# Mutating an antibody Fv against a VbhA domain protein

The target was an antitoxin VbhA domain-containing protein from Rhizobium sp. NFR07.

Target (residues unprefixed): MTQERRRAVFETILKKTEERGDKFEDDPGFRASVEEWITGTIEISDLWERYRALCRMRQSAKAVIRSKLK

Starting Fv (heavy chain H: and light chain L:, each numbered sequentially): VH: QVQLQESGPGLVKPSETLSLTCTVSGGSLDGYEWSWIRQPPGKGLEWIGYIYDEDIAVYNPSLKSRVTISVDTAKNQFSLNLNSVTAADTAVYYCARDFIETVDGITVSLAMDVWGQGTPVTVSS VL: DIVMTQSPLSLPVTPGEPASMSCRSSQSFVDSGGDIYVDWYLQKPGQSPQLLIYLVSERLSGVSDRFSGSGSGTNFTLKISRVEAEDVGVYYCMQNQQSPYTFGPGTKVDIK

The predicted pose of the binder on its target:
Amino acid sequence: MTQERRRAVFETILKKTEERGDKFEDDPGFRASVEEWITGTIEISDLWERYRALCRMRQSAKAVIRSKLK
Amino acid sequence: QVQLQESGPGLVKPSETLSLTCTVSGGSLDGYEWSWIRQPPGKGLEWIGYIYDEDIAVYNPSLKSRVTISVDTAKNQFSLNLNSVTAADTAVYYCARDFIETVDGITVSLAMDVWGQGTPVTVSS
Amino acid sequence: DIVMTQSPLSLPVTPGEPASMSCRSSQSFVDSGGDIYVDWYLQKPGQSPQLLIYLVSERLSGVSDRFSGSGSGTNFTLKISRVEAEDVGVYYCMQNQQSPYTFGPGTKVDIK
């Protein structure tokens, strides 16, 4: 997949995220990882794993689950 | 309640493409990760891959060169294509939903909480 | 890839008695916010797998409190406080900490 094709996919994901009423991740490190994916340095699976790791670092899943059970 | 059902041919010839569909009822595809898993006869479970939000697919590296997972949002379905099959691809194929939680815009995938019944596929001449 | 191993591979049990099985990962999971993503699934004879435990120790809603999970590092345990005939099947541990998701080989639980 070409760099321009990957950038178009990224822009589609941004649009869909905004349409759901969500904000796309603005962490500078993650945004740099998106650019690595666009340039072909990493694959989409690597990018997604970095995003999941970021989310998991920010919020304990157990804490979220426990807060919804009370 | 969400239910998943696999469908597709139970017999596929060697070198051909295995094509399966998972139909989701009682809920939307949106916002979840949707997985394919397989189990060869008498053996354990192997995760094939998942698709998120129709555009992000993650595959087991062992199958990556041959596998495609896709979504048909209009039919509320996601599909598996596995190219160039051999006898080693004979298995029961399951679809599953990844249970997730979202708080303050943070989404965390947890576990596969809903599974289809499974569909047996035999690769034979 | 993270390899998950399980012991014992075959576990004969007596109804009413406790049972215990273990799962070991090939590498220690890096804590992300204090969570470890190891799950347990039961596959009853002729059925698809069903989730019992996620995040090492969290029971899925509707799962009997006879089941409990624990562990850290590379060692994880599933316990059944009092075995019932309906508990027969193959128990798989699984990690979804990092792709590819990997299952253990299973512990087959049978009545003696």

Every structure and binding outcome described here was computed, not measured.

## H:E101D + L:S99R

H:E101D + L:S99R was predicted to weaken binding relative to the starting design. In CDR-H3, H:E101 had touched V64 and formed a salt bridge with K68, while L:S99 in CDR-L3 grazed E49. A shorter aspartate might not reach the lysine, but the mutant could not be placed reliably.

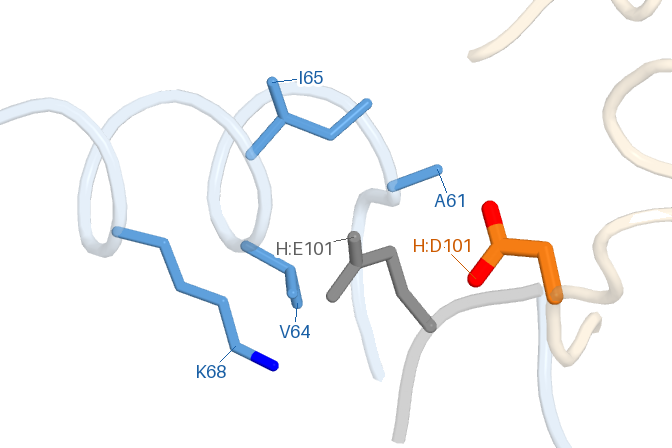
H:E101D overlaid on the earlier pose near V64 and K68, with the old side chain gray, the new one orange and target residues blue. The close-ups each come from a single predicted structure, whose polar contacts are dashed; only those that persist from model to model count as bonds in the text.

## H:E54I + H:V108A + L:Q97Y

H:E54I + H:V108A + L:Q97Y was expected to reduce affinity. Isoleucine could not keep the salt bridge from H:E54 in CDR-H2 to K16. H:V108 had brushed R56 and A61, and the L:Q97 backbone had hydrogen-bonded to R56. The mutant's pose was uncertain, and the starting Fv remained the working design.

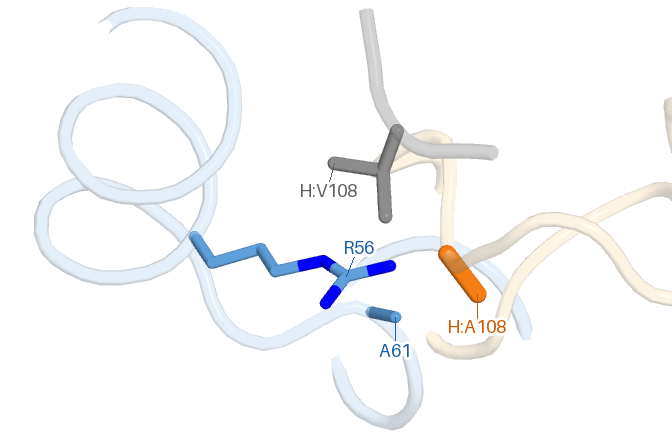
H:V108A overlaid on the earlier pose near R56 and A61.

## H:D55I + H:I106Y + L:Y37W

H:D55I + H:I106Y + L:Y37W was predicted to improve binding greatly and became the working design. In CDR-H2, an aspartate without a steady partner gave way to an isoleucine against I13. In CDR-H3, H:I106 had touched C55 and R58, whereas tyrosine reached K23, F24 and R58. L:W37 in CDR-L1 kept the contact with R56.

Elsewhere, H:D30 gained a salt bridge with K16, and a backbone hydrogen bond to K23 appeared as one to R56 vanished. Burying more nonpolar surface plausibly helped, though no mutation was tested alone.

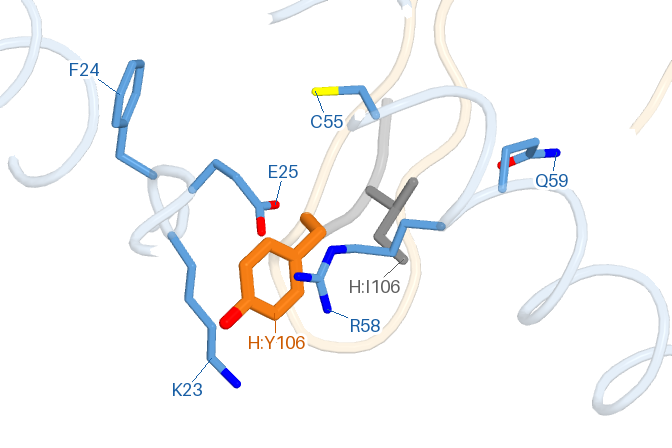
H:I106Y beside K23, F24, C55 and R58.

## H:E101R + L:G34V

H:E101R + L:G34V was expected to enhance affinity and was carried forward. H:E101 had by now lost its steady contacts, and arginine made none either. In CDR-L1, valine grazed S60 where glycine had no partner. The pose shifted and H:D104 gained a salt bridge with K62, so the benefit may have been indirect.

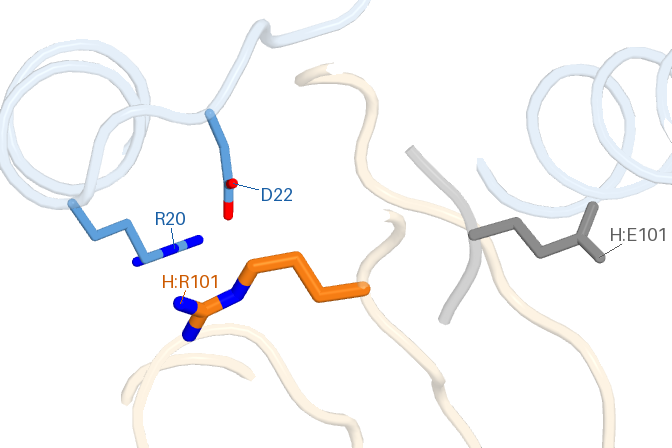
H:E101R with R20 and D22, the old binder overlaid on the new pose.

## H:D30F + H:D104N + L:Y101F

Binding was predicted to weaken sharply with H:D30F + H:D104N + L:Y101F. The mutant lacked the charge of H:D30 in CDR-H1, beside R20, and that of H:D104, which had paired with K62. It also lacked the hydroxyl of L:Y101, which had rested against R52. Losing acids near basic residues may have hurt, but no dependable pose emerged.

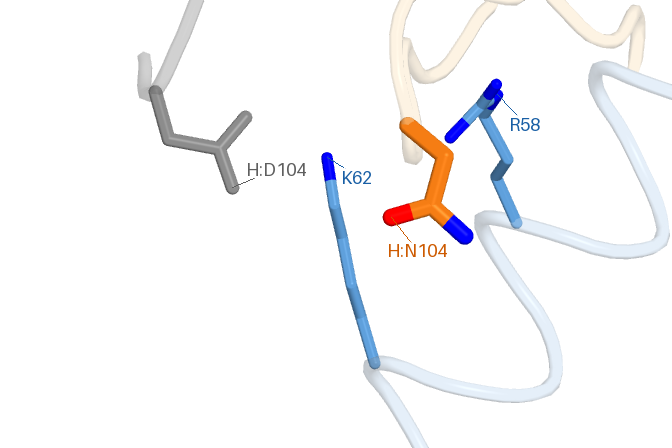
H:D104N overlaid on the earlier pose near R58 and K62.

## H:E54Q + H:Y106W + L:E58M

H:E54Q + H:Y106W + L:E58M was predicted to impair binding. Glutamine skimmed K16 as glutamate had, tryptophan added F24 to the tyrosine's contacts with K23 and R58, and neither residue at L:58 in CDR-L2 engaged the target. L:N96 switched its hydrogen bond from R56 to R52. These contacts did not explain the decline.

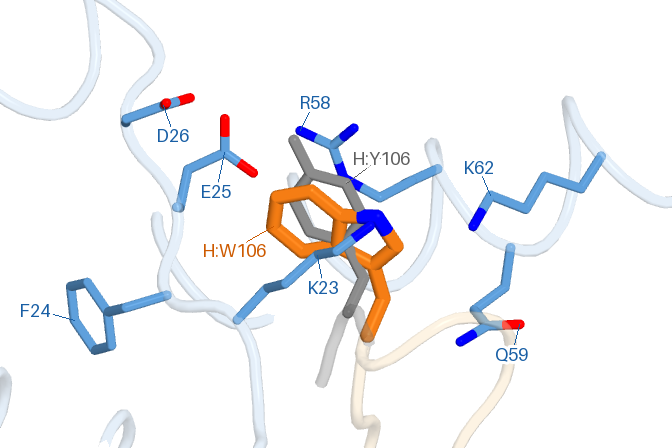
H:Y106W beside K23, F24 and R58.

## H:I56T + H:R101Y

A large drop in affinity was expected from H:I56T + H:R101Y. H:I56 in CDR-H2 had nestled against I13, I44 and W48, and the smaller, polar threonine lost I13. Tyrosine reached V64 and I65, unlike the unengaged arginine. The pose shifted, and H:Y52 and H:D53 lost their bonds to R20. These losses apparently outweighed the gains, which included hydrogen bonds from H:Y50 to W48 and E49.

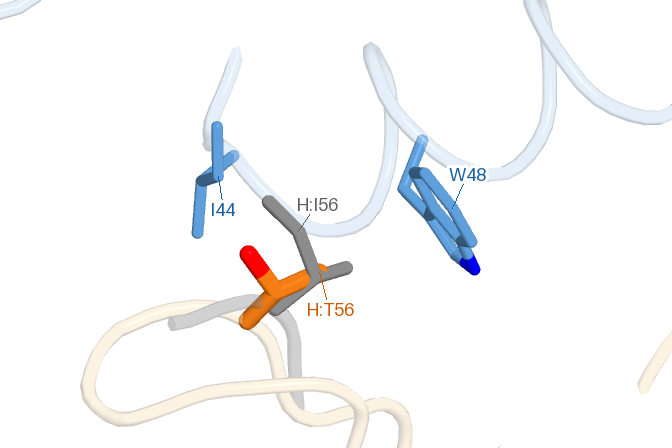
H:I56T near I44 and W48, the old binder overlaid on the new pose.

## H:Y52W + H:D98A

H:Y52W + H:D98A was predicted to strengthen binding and became the working design. H:Y52 in CDR-H2 had touched W48 and hydrogen-bonded to R20. Tryptophan gave up that bond but spanned I13, F24 and W48, a hydrophobic patch suited to a broad ring. Alanine in CDR-H3 forfeited the salt bridge from H:D98 to R52, while hydrogen bonds formed from H:R101 to Q59 and from the L:Q97 backbone to R56. Either mutation could have contributed.

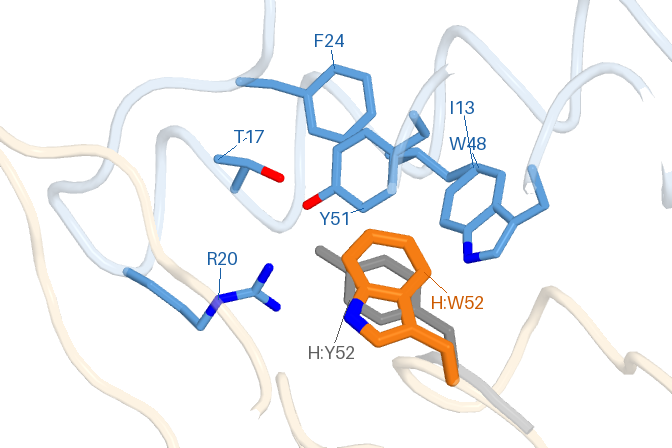
H:Y52W among I13, R20, F24 and W48.

## H:I55S + L:D35L

H:I55S + L:D35L was predicted to impair binding severely. Serine offered little to replace the contact of H:I55 with I13. L:D35 in CDR-L1 had hydrogen-bonded to Q59 and, through its backbone, to S60, and a leucine side chain cannot form such bonds. Without a trustworthy pose, both explanations stayed tentative.

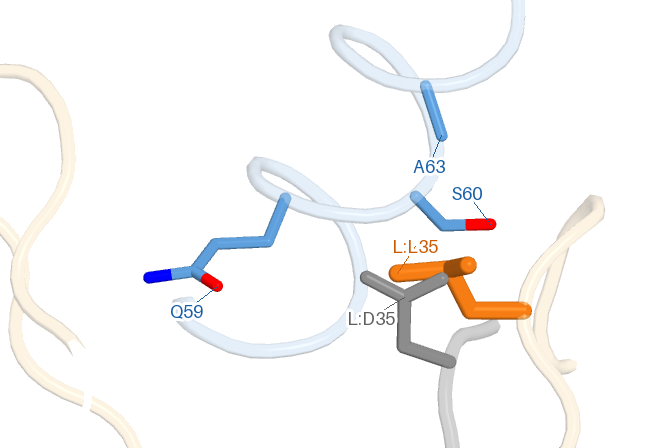
L:D35L near Q59 and S60.

## H:I56L + L:W37D

With H:I56L + L:W37D, affinity was expected to fall steeply. Leucine changed the branching of the side chain against I13, I44 and W48, and aspartate removed the ring lying along R56. That arginine may favor a flat neighbor over an opposite charge, although the mutant's placement was unresolved.

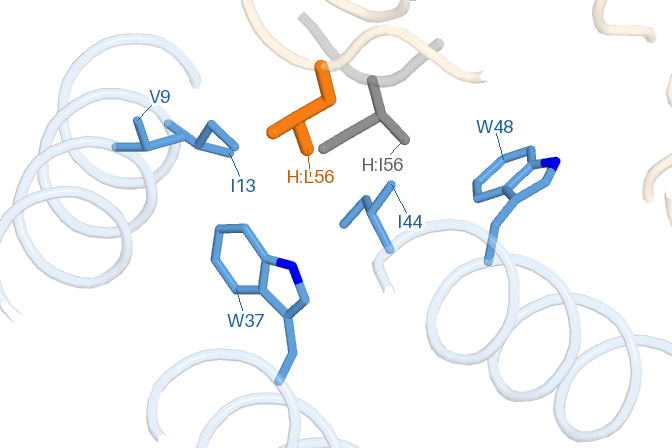
H:I56L near I13, I44 and W48.

## H:R101S + H:Y106R + L:V34K

H:R101S + H:Y106R + L:V34K was predicted to weaken binding considerably. Serine kept the hydrogen bond to Q59. H:Y106 had contacted K23, F24, E25 and R58 and hydrogen-bonded to D26. Arginine formed salt bridges with E25 and D26 but lost F24 and put positive charge near K23 and R58, which may have offset the new pairs. L:V34 had lain against R56 and S60, whereas lysine only grazed S60.

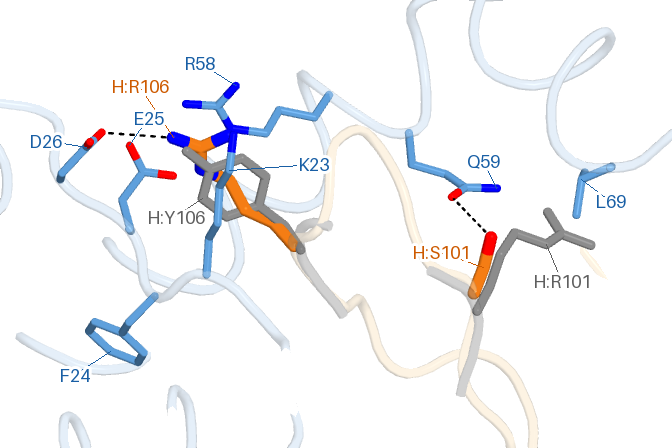
H:Y106R and H:R101S with K23, E25, D26, R58 and Q59.

## H:D30Q + H:I56M

H:D30Q + H:I56M was expected to reduce affinity markedly. H:D30 had formed salt bridges with K16 and R20, but neutral glutamine merely brushed R20, and H:D53 also let go of K16. Methionine retained the isoleucine's partners, I13, I44 and W48. The contacts pointed toward lost charge pairing, though a poorer methionine fit remained possible.

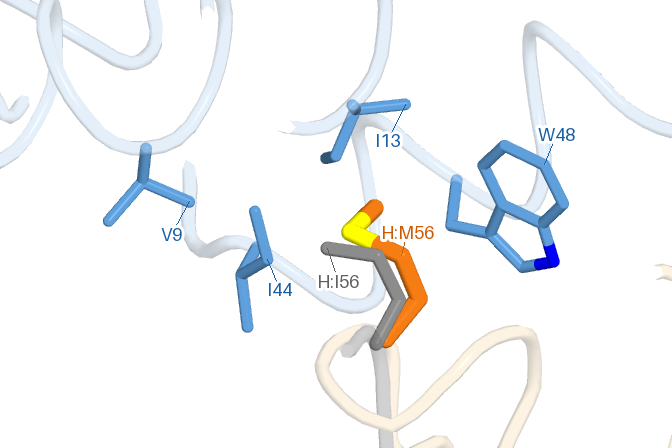
H:I56M beside I13, I44 and W48.

## H:E33T + H:V58R

H:E33T + H:V58R was predicted to impair binding heavily. Threonine could not preserve the salt bridge from H:E33 in CDR-H1 to R52, and a long, charged arginine replaced the CDR-H2 valine against W48. Either might have been disruptive, but the modelled pose was too doubtful to tell.

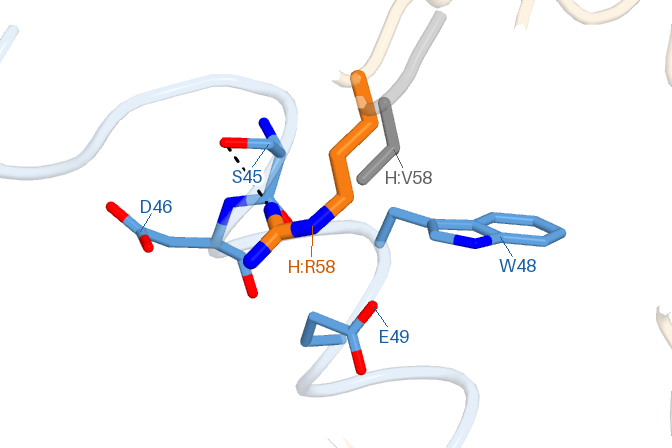
H:V58R near W48 and E49.

## H:G31E + H:Y50F + L:D35L

Binding was predicted to weaken greatly with H:G31E + H:Y50F + L:D35L. In CDR-H1, glutamate turned the glycine's faint contact with R20 into a salt bridge, but sat near the like-charged D22. Phenylalanine stayed against W48, as tyrosine had. Leucine touched Q59 and kept the backbone bond to S60, yet both L:35 and H:R101 lost their hydrogen bonds to Q59. Repulsion and lost polar contacts were both plausible costs.

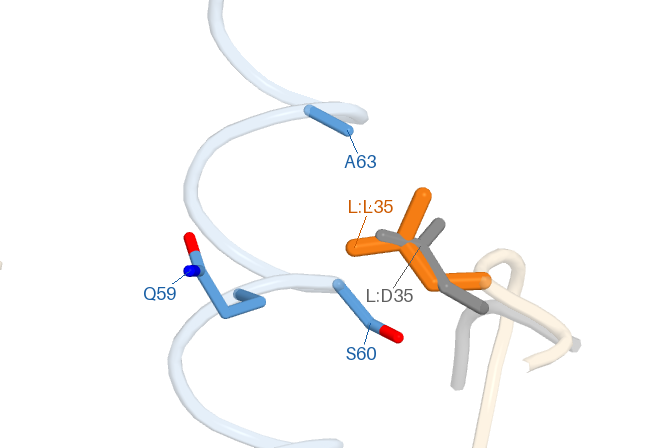
L:D35L beside Q59 and S60.

## H:G31S + L:V30W + L:N96A

H:G31S + L:V30W + L:N96A was expected to reduce affinity substantially. Serine added a hydrogen bond to R20, while neighboring H:D30 stopped packing against that arginine. Neither residue at L:30 in CDR-L1 had a steady partner, and the backbone bond at L:96 in CDR-L3 moved from R52 to R56. Such modest changes did not account for so large a loss.

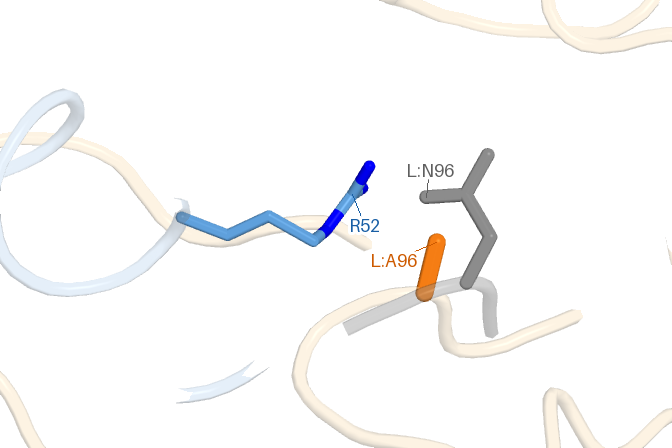
L:N96A near R52.

## H:G31W + H:R101Y

H:G31W + H:R101Y was predicted to impair binding strongly. Tryptophan added bulk where glycine had skimmed R20, and tyrosine replaced the arginine bonded to Q59. No reliable pose was found. Every replacement of H:G31 had accompanied a large predicted loss, suggesting that the loop may need glycine, though other mutations were always present.

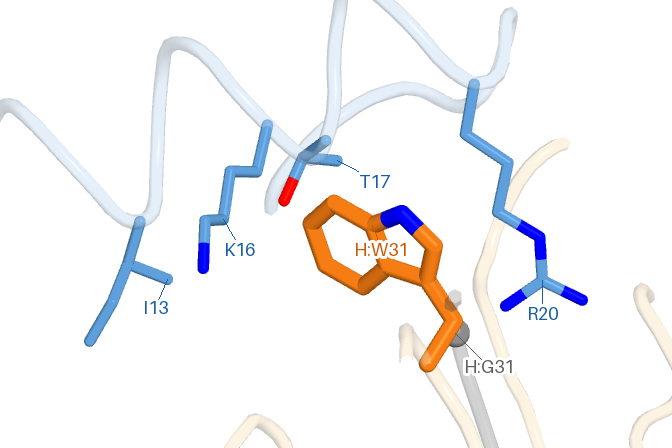
H:G31W near K16 and R20.

## The final design

The best design overall combined H:Y52W + H:D55I + H:D98A + H:E101R + H:I106Y + L:G34V + L:Y37W. It had a confidently modelled interface and was predicted to bind far more strongly than the starting Fv.

Final Fv: VH: QVQLQESGPGLVKPSETLSLTCTVSGGSLDGYEWSWIRQPPGKGLEWIGYIWDEIIAVYNPSLKSRVTISVDTAKNQFSLNLNSVTAADTAVYYCARAFIRTVDGYTVSLAMDVWGQGTPVTVSS VL: DIVMTQSPLSLPVTPGEPASMSCRSSQSFVDSGVDIWVDWYLQKPGQSPQLLIYLVSERLSGVSDRFSGSGSGTNFTLKISRVEAEDVGVYYCMQNQQSPYTFGPGTKVDIK

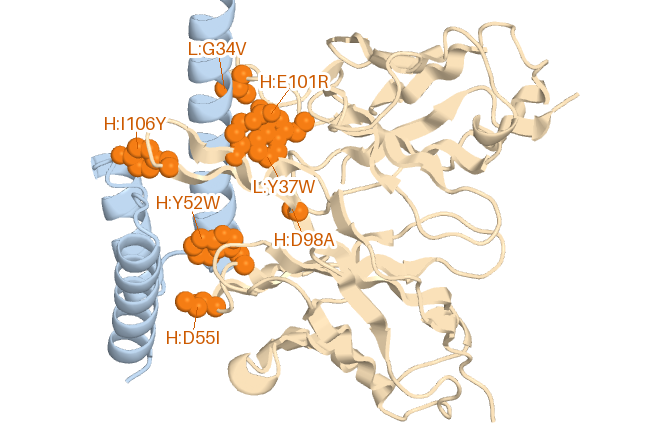
The final complex, with the target pale blue, the binder pale orange and side chains that differ from the start as orange spheres.

## What the predictions favor

Because mutations were always combined, these preferences are inferences. The predictions favored hydrophobic coverage of I13, F24, I44 and W48, using tryptophan at H:52, isoleucines at H:55 and H:56, and valine at H:58. They also favored aromatic rings beside long basic side chains, with H:Y106 against K23 and R58, L:W37 against R56, and L:Y101 against R52.

Around these contacts, the preferred designs kept the acids H:D30, H:D53 and H:E54 facing K16 and R20, and H:E33 facing R52. L:D35 and H:R101 supplied hydrogen bonds to Q59, with L:V34 resting against R56 and S60.

The predictions argued against neutralizing the acids near K16 and R20, replacing H:G31 or H:I56, and putting leucine at L:35. New salt bridges also appeared unhelpful when they brought like charges together, as at H:31 and H:106.